# Exploring antibody substitutions against a DUF3791 domain-containing protein

The target was a bacterial DUF3791 domain-containing protein, modelled with this sequence: MSKISFVSFCIEYYAKHIGKTSDEVYELFKREKVIELLESDYDDLHGMGMEYLMQFIDEYLGVA

The starting antibody Fv, numbered sequentially along each chain, was: VH: EVQLLESGPELVRLGASVKVSCKASGYNFTGFAIYWVKQSHGKSLEWIGYIFPAIRRTSYNQKFKGKATLTVDKSSSTAFMHLNSLTSEDSAVYYCARYESGTEDSPPKFYWGQGTSVTVSS VL: DIVMTQAAPSVPVTPGESVSISCRSSKSVVNVLGDTVLYWFLQRPGQSPQLLIYRVSNRASGVPDRFSGSGSGTAFTLRISKVEAEDVGVYYCMQGVQRPYTFGGGTKLDVK

The two are predicted to dock like this:
């Protein structure tokens, strides 16, 4: 899986997670630098389950 | 059913160290963070930090950096908190907890261990 | 750090009466999604904390409707109508918006 595909999957799943559109989540992730986080930690994260990733992003954003 | 079972009470000397355990069951241990919380006698709760077991990523309240170290043993589904250089201020009940984010139709949940009493003898 | 303040350390109450417990934050507790991340917990004697209210006013699963939360900005209230003997314990507010997450000092409900 490429980094671009991984980031796209995270956006799509997080949109479902918080009940927003993928476009809204992309803008949120861009504004809050989540895309940079996912890319920098790609090697550690890309093998994790989606529920883990959603909690990881929630913690980063302070939405817990 | 999600359960967190903590180790038993500890009586320790000033300057010593203690390791509190938190055994998880009823879920995929590596799939969720474990949080640690301190409750001093007659006082409020303080967040110590968390660990994501799969990648051992930690985050600490700055107040507890150098005091607490969080680790995991994946094979036993157990989280640990190590406290060093104990003083009377470290006497407290220590909880482990797991947070579960709510979904569209489900409220969030907190799963707490029963607490571990640590008493530092003067 | 966001400081959470519960001005009353204890409140005596007679069963059947209603009571309100106040909590104030030193800063906004609204997250980047626009949610106000304010929790209320009850810790009964000898037990671990349990979640009562999340996001200011939503009751957690299994919590009776005599418990209600309200507030906005930096001021929040937990109301318990028709207090029962089982409601004894210490009530804590908590913010979940900024690390380190912080709790109020607690308010003991002393049921006479």
């Amino acid at each position: 899986m490429s980094k671009i595909s991984f980031v796209s999957f995270c956006i799509e799943y997080y949109a479902k997670h918080i009940g927003k559109t993928s476009d809204e989540v992309y803008e949120l992730f861009k504004r809050e630098k989540v895309i940079e986080l996912l890319e920098s930690d790609y090697d550690d994260l890309h093998g994790m389950g989606m529920e883990y990733l959603m909690q990881f992003i929630d913690e980063y954003l302070g939405v817990a | 059913e999600v359960q967190l079972l903590e180790s038993g009470p500890e009586l320790v000397r000033l300057g010593a160290s203690v390791k509190v355990s938190c055994k998880a069951s009823g879920y995929n241990f590596t799939g969720f963070a474990i949080y640690w919380v301190k409750q001093s006698h007659g006082k409020s709760l303080e967040w110590i930090g968390y660990i994501f077991p799969a990648i051992r990523r930690t985050s600490y309240n700055q107040k507890f950096k150098g005091k607490a170290t969080l680790t995991v043993d994946k094979s036993s589904s157990t989280a640990f908190m190590h406290l060093n250089s104990l003083t009377s201020e470290d006497s407290a009940v220590y909880y482990c907890a797991r947070y579960e984010s709510g979904t569209e139709d489900s409220p969030p949940k907190f799963y707490w261990g029963q607490g571990t009493s640590v008493t530092v003898s003067s | 750090d966001i400081v959470m303040t519960q001005a009353a350390p204890s409140v005596p109450v007679t069963p059947g009466e209603s009571v309100s417990i106040s909590c104030r934050s030193s800063k906004s507790v609204v997250n980047v999604l626009g949610d106000t991340v304010l929790y209320w917990f009850l810790q009964r004697p000898g037990q671990s904390p349990q979640l009562l209210i999340y996001r200011v006013s939503n009751r957690a699963s299994g919590v009776p409707d005599r418990f209600s939360g309200s507030g906005s900005g930096t001021a929040f209230t937990l109301r318990i109508s028709k207090v029962e003997a089982e409601d004894v314990g210490v009530y804590y507010c908590m913010q979940g918006v900024q690390r380190p997450y912080t709790f109020g000092g607690g308010t003991k409900l002393d049921v006479k």

Every structure and outcome described here came from computation, and none was measured in an experiment.

## 1. Heavy-chain position 99 and light-chain positions 31 and 99

Upon substitution of heavy-chain Y to I at position 99, with light-chain N to L at position 31 and R to Y at position 99, the complex was predicted to form less readily. The starting design was kept.

These changes in CDR-H3, CDR-L1 and CDR-L3 traded polar or charged side chains for more hydrophobic ones. Neither the starting design nor the variant could be placed reliably on the target, so contacts could not explain the result.

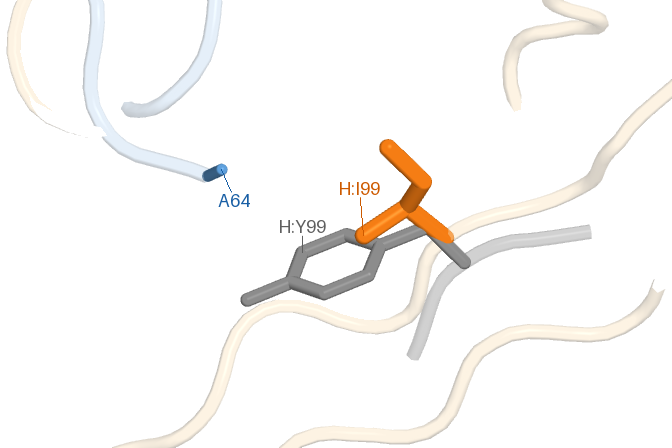
Heavy-chain Y to I at position 99 is shown with target A64, with the old side chain gray, the new one orange and the target blue. These views use one predicted model apiece and draw its polar contacts as dashes; the description keeps to bonds found in a majority of the models.

## 2. Light-chain positions 33, 96 and 99

Under the light-chain substitutions L to M at position 33, G to E at position 96 and R to H at position 99, the modelled interface became weaker, and the starting design stayed.

The first change kept a hydrophobic residue in CDR-L1, while the others made CDR-L3 more negative. That may have suited the acidic target poorly, but neither design had a dependable binding geometry against which to check the idea.

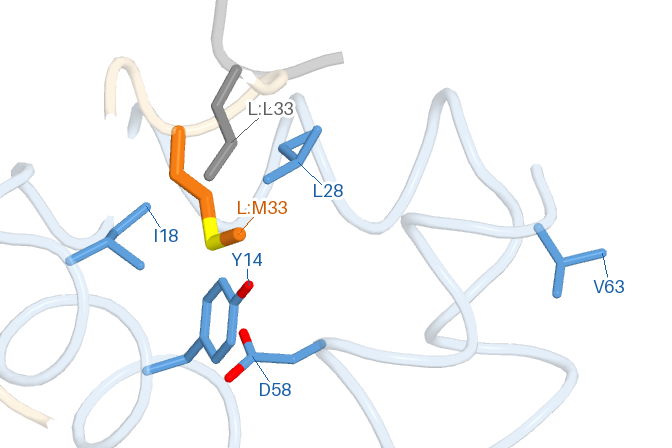
Light-chain L to M at position 33 is shown with target Y14, I18, L28, D58 and V63.

## 3. Heavy-chain positions 30 and 99 and light-chain position 101

When heavy-chain T to D at position 30 and Y to V at position 99 went ahead with light-chain Y to F at position 101, the starting design remained the better predicted binder.

Each substitution removed a hydroxyl group, from CDR-H1, CDR-H3 and CDR-L3 respectively. The antibody's placement was still uncertain, leaving the decline unexplained.

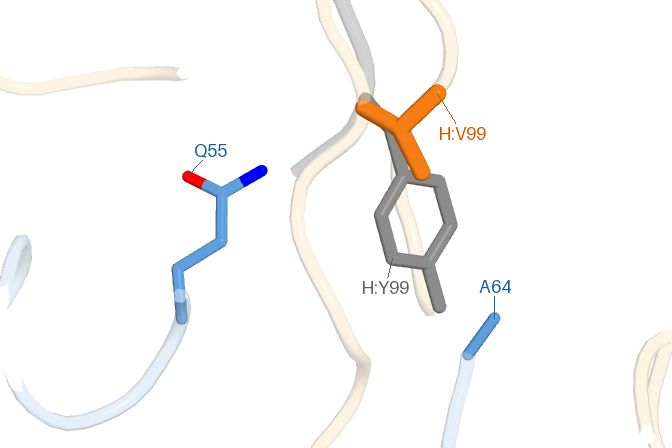
Heavy-chain Y to V at position 99 is shown with target Q55 and A64.

## 4. Heavy-chain positions 55 and 101

The takeaway for heavy-chain I to T at position 55 and S to T at position 101 was that predicted binding improved. Both were carried forward in the best design so far.

The antibody now settled into a well-defined position. In CDR-H2, heavy-chain T55 rested against target D41, D44 and L45, a partly acidic helical patch that plausibly suited a small polar residue better than isoleucine. In CDR-H3, heavy-chain T101 lay against target Q55 and D58 and hydrogen-bonded to both, with a backbone hydrogen bond to Q55 as well. Because the substitutions came together, neither could be credited alone.

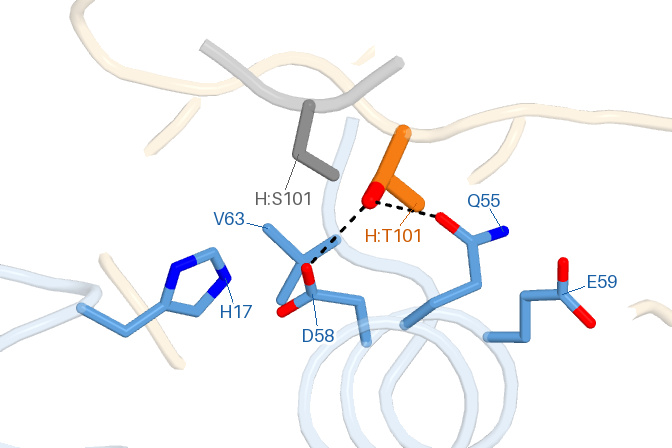
Heavy-chain S to T at position 101 is shown with target H17, Q55, D58, E59 and V63.

## 5. Light-chain position 101

Upon substitution of light-chain Y to W at position 101, the complex was predicted to form far less readily than with the best design so far. The tyrosine stayed.

This CDR-L3 residue had only grazed target E59 and G62, yet with tryptophan the antibody lost its defined placement. Such light contacts did not explain so large an effect, although the bigger ring may have disturbed the surrounding loops.

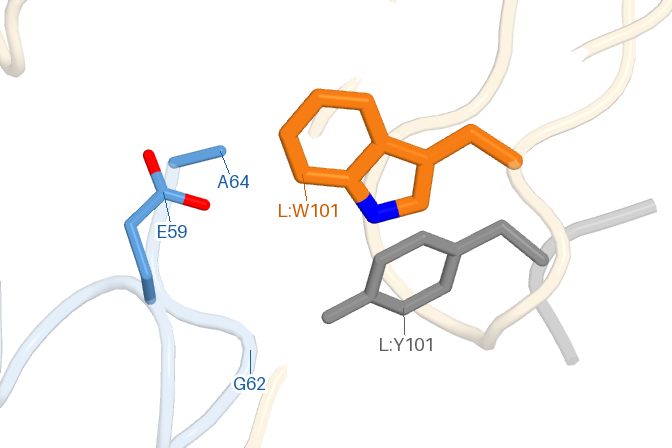
Light-chain Y to W at position 101 is shown with target E59, G62 and A64.

## 6. Light-chain position 32

Under light-chain V to L at position 32, the computed interface became weaker, so valine was retained.

Light-chain V32 in CDR-L1 had made a hydrophobic contact with target L28, whereas the variant could not be positioned with confidence. Leucine is also hydrophobic but is longer and branches farther from the backbone, which suggested that shape mattered here.

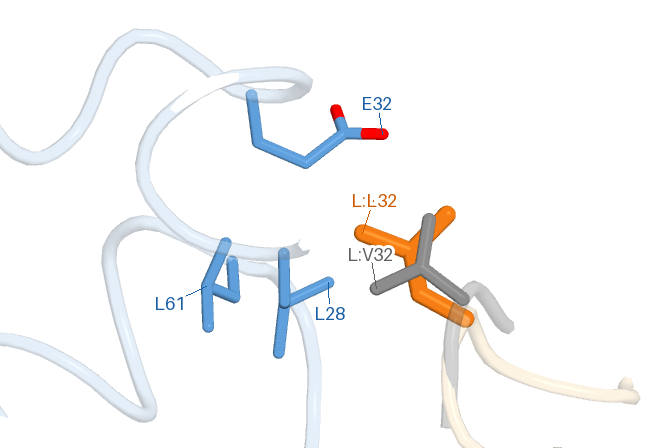
Light-chain V to L at position 32 is shown with target L28, E32 and L61.

## 7. Light-chain position 101

When light-chain Y to P at position 101 went ahead, the best design so far remained much the better predicted binder.

The tyrosine's glancing contacts with target E59 and G62 gave way to an uncertain complex. Proline removes the aromatic ring and restricts the backbone. Taken with the tryptophan result, this suggested that tyrosine helped to shape the antibody's binding surface despite touching little of the target.

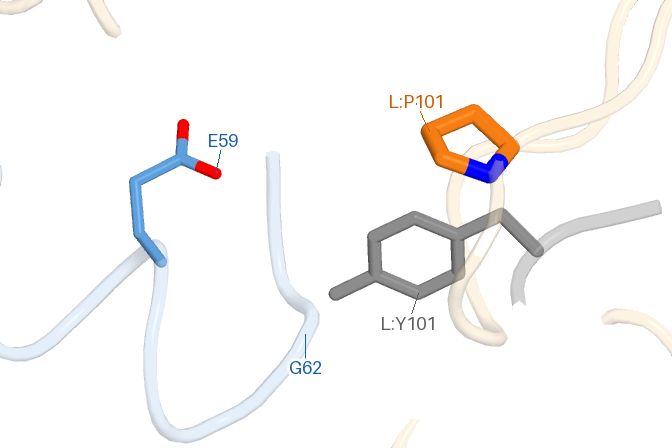
Light-chain Y to P at position 101 is shown with target E59 and G62.

## 8. Heavy-chain position 54

For heavy-chain A to V at position 54, the takeaway was that modelled binding improved. The variant became the best design so far.

Alanine in CDR-H2 had scarcely reached target D44 and M48, while valine sat firmly against both. Its extra methyl groups probably filled spare room beside the methionine. Elsewhere, light-chain Y39 lost its contact with target A64, a cost that the closer fit apparently outweighed.

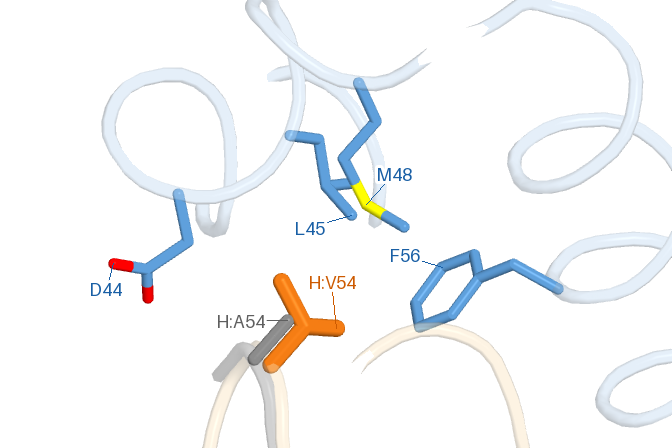
Heavy-chain A to V at position 54 is shown with target D44, L45, M48 and F56.

## 9. Heavy-chain positions 52 and 55 and light-chain position 101

Upon substitution of heavy-chain F to Y at position 52 and T to P at position 55, with light-chain Y to R at position 101, the complex was predicted to form far less readily. None was kept.

In CDR-H2, heavy-chain F52 had lain against target F56 and E59, whereas the tyrosine met target Y52 and F56. Heavy-chain P55 kept target L45 but exchanged D41 and F56 for D44. Light-chain R101 brushed target E59 and no longer reached G62.

Heavy-chain Y35 gained contact with target E59, and heavy-chain V54 gained a backbone hydrogen bond to target Y52. However, heavy-chain N28 and F32 parted from target Y52, and heavy-chain A33 lost its backbone hydrogen bond to target E59. This loosening of CDR-H1 may have driven the decline, though no single substitution could be blamed.

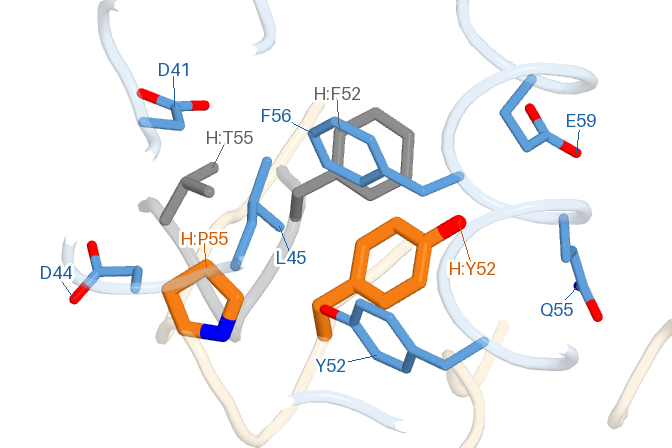
Heavy-chain T to P at position 55 and F to Y at position 52 are shown with target D41, D44, L45, Y52, Q55, F56 and E59.

## 10. Heavy-chain position 52 and light-chain position 33

Under heavy-chain F to H at position 52 and light-chain L to V at position 33, the predicted interface became much weaker. Both were discarded.

Histidine stayed against target F56 and formed a hydrogen bond to target Y52, but left E59. Light-chain V33 contacted target V63 in place of I18. As in the previous variant, heavy-chain N28 and F32 lost target Y52, and the backbone bond from heavy-chain A33 to target E59 disappeared. The repetition suggested that a more polar ring at heavy-chain position 52 unsettled CDR-H1, although neither variant tested this alone.

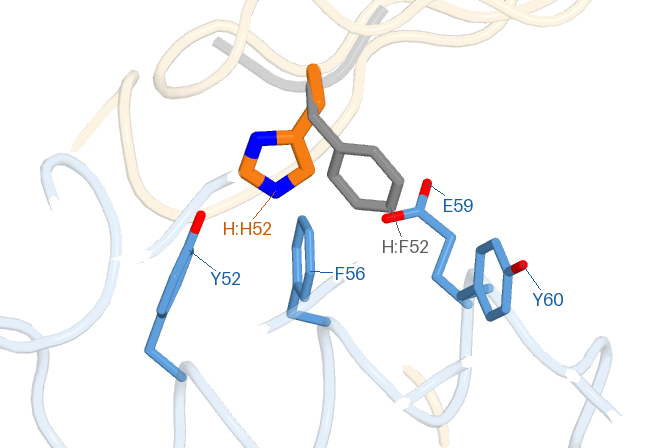
Heavy-chain F to H at position 52 is shown with target Y52, F56, E59 and Y60.

## 11. Heavy-chain position 28 and light-chain position 96

When heavy-chain N to Y at position 28 and light-chain G to Q at position 96 went ahead, the best design so far remained the better computed binder.

Heavy-chain Y28 contacted target Y52, as asparagine had. Light-chain Q96 skimmed target E59, G62 and A64, where glycine had skimmed only G62. Heavy-chain Y35 and Y50 gained contact with target E59, and heavy-chain V54 with target L45, but heavy-chain A33 again lost its backbone bond to target E59. The added packing may have been worth less than that hydrogen bond.

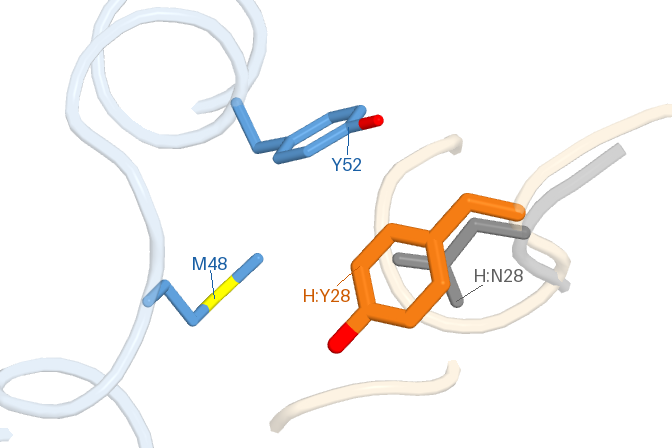
Heavy-chain N to Y at position 28 is shown with target M48 and Y52.

## 12. Heavy-chain position 30 and light-chain position 33

The takeaway for heavy-chain T to S at position 30 and light-chain L to E at position 33 was that predicted binding deteriorated sharply. Neither was adopted.

Heavy-chain T30 had made only faint contact with target M48, while light-chain L33 had nestled against target I18. The variant had no reliable placement. Putting a charge beside a hydrophobic residue seemed the likelier cause, but the substitutions were not separated.

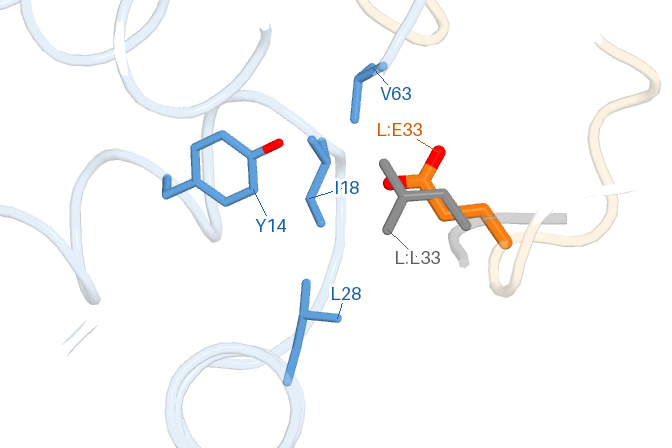
Light-chain L to E at position 33 is shown with target Y14, I18, L28 and V63, with the variant superimposed on the earlier design's pose.

## 13. Heavy-chain position 101

Upon substitution of heavy-chain T to V at position 101, the complex was expected to form far less readily, so threonine stayed.

Valine has nearly the shape of threonine but carries a methyl group in place of the hydroxyl. It could not supply the side-chain hydrogen bonds to target Q55 and D58, and the antibody's position became uncertain. This close comparison pointed to the hydroxyl as the important feature.

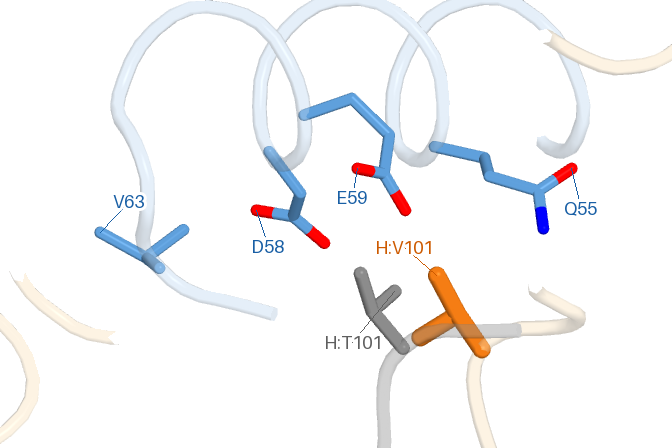
Heavy-chain T to V at position 101 is shown with target Q55, D58, E59 and V63.

## 14. Light-chain position 96

Under light-chain G to E at position 96, the modelled interface became far weaker. Glycine was retained.

Light-chain G96 had just reached target G62, and the variant yielded no trustworthy complex. Glutamate may have crowded this spot or been repelled by target E59. The milder decline with neutral glutamine fitted that reading, although that variant also carried another substitution.

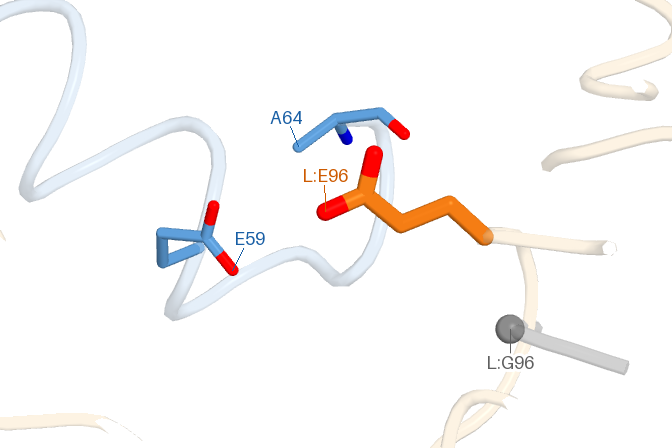
Light-chain G to E at position 96 is shown with target E59 and A64.

## 15. Heavy-chain position 32

When heavy-chain F to Y at position 32 went ahead, the best design so far was outperformed as a predicted binder, and the variant took its place.

Both rings lay against target Y52 and Q55 from CDR-H1, so the contacts did not explain the gain. The added hydroxyl may have suited the polar surroundings, but no new hydrogen bond to the target appeared.

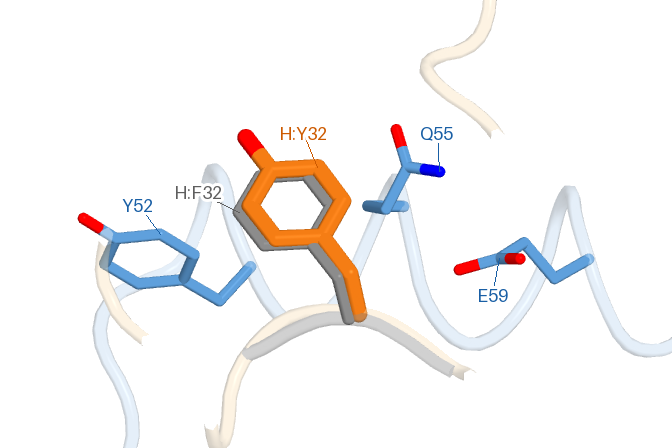
Heavy-chain F to Y at position 32 is shown with target Y52, Q55 and E59.

## 16. Heavy-chain positions 30 and 101 and light-chain position 97

For heavy-chain T to I at position 30 and T to S at position 101, with light-chain V to A at position 97, the takeaway was that computed binding improved. All three were kept.

Heavy-chain I30 grazed target M48 as threonine had, and light-chain position 97 made no lasting target contact before or after. Heavy-chain S101 restored the starting residue and preserved the hydrogen bonds to target Q55 and D58, supporting the importance of the hydroxyl.

Elsewhere, heavy-chain Y35 gained contact with target E59, and light-chain V32 with target L61. Target V63 lost a hydrogen bond between its backbone and light-chain Y39, along with its contact with light-chain Y101. The gain may have reflected a small resettling of the interface and could not be assigned to one substitution.

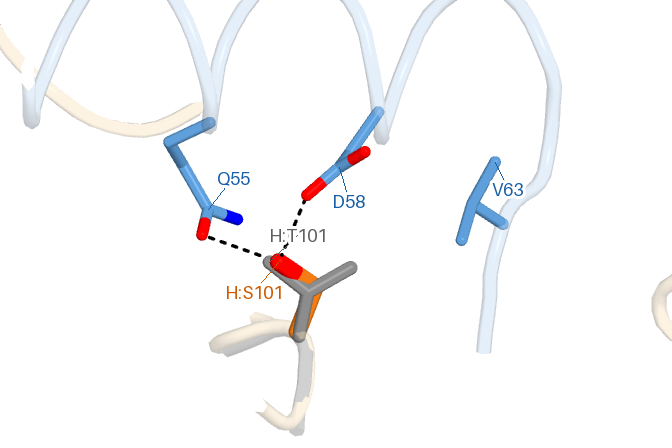
Heavy-chain T to S at position 101 is shown with target Q55, D58 and V63.

## The overall best design

Variant 16 was the overall best, with far better predicted binding than the start and a confidently modelled interface. It carried heavy-chain I30, Y32, V54 and T55 and light-chain A97 as its differences from the starting design.

Its sequence was: VH: EVQLLESGPELVRLGASVKVSCKASGYNFIGYAIYWVKQSHGKSLEWIGYIFPVTRRTSYNQKFKGKATLTVDKSSSTAFMHLNSLTSEDSAVYYCARYESGTEDSPPKFYWGQGTSVTVSS VL: DIVMTQAAPSVPVTPGESVSISCRSSKSVVNVLGDTVLYWFLQRPGQSPQLLIYRVSNRASGVPDRFSGSGSGTAFTLRISKVEAEDVGVYYCMQGAQRPYTFGGGTKLDVK

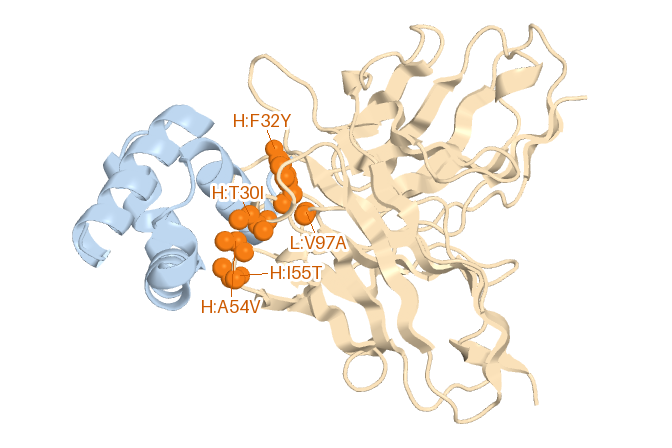
The whole final complex is shown with the target pale blue, the antibody pale orange and the side chains that differ from the start as orange spheres.

## What this target wanted from a binder

The predictions favored hydrogen bonds to the target helix bearing Q55, D58 and E59. These came from a small hydroxyl side chain, S or T, at heavy-chain position 101, from heavy-chain Y35, and from the backbones of heavy-chain A33, Y99 and S101. Aromatic residues flanked them, with heavy-chain Y32 against target Y52 and Q55, and heavy-chain F52 against target F56 and E59. Compact, branched heavy-chain V54 and T55 covered the patch around target D44, L45 and M48, while heavy-chain R57 formed a salt bridge with target D41.

In the favored light chain, hydrophobic V32 and L33 met target I18, L28, L61 and V63. Polar light-chain N31, R55 and R99 hydrogen-bonded to the target backbone between E59 and A64. Light-chain G96 and Y101 were best left unchanged despite their sparse contacts.

The predictions argued against removing the hydroxyl at heavy-chain position 101, lengthening light-chain V32 to leucine, placing glutamate at light-chain position 96, or putting tryptophan or proline at light-chain position 101. Less certainly, because the evidence came from combined substitutions, they disfavored polar rings at heavy-chain position 52, a negative charge at light-chain position 33, and new contacts gained at the expense of the backbone bond from heavy-chain A33 to target E59.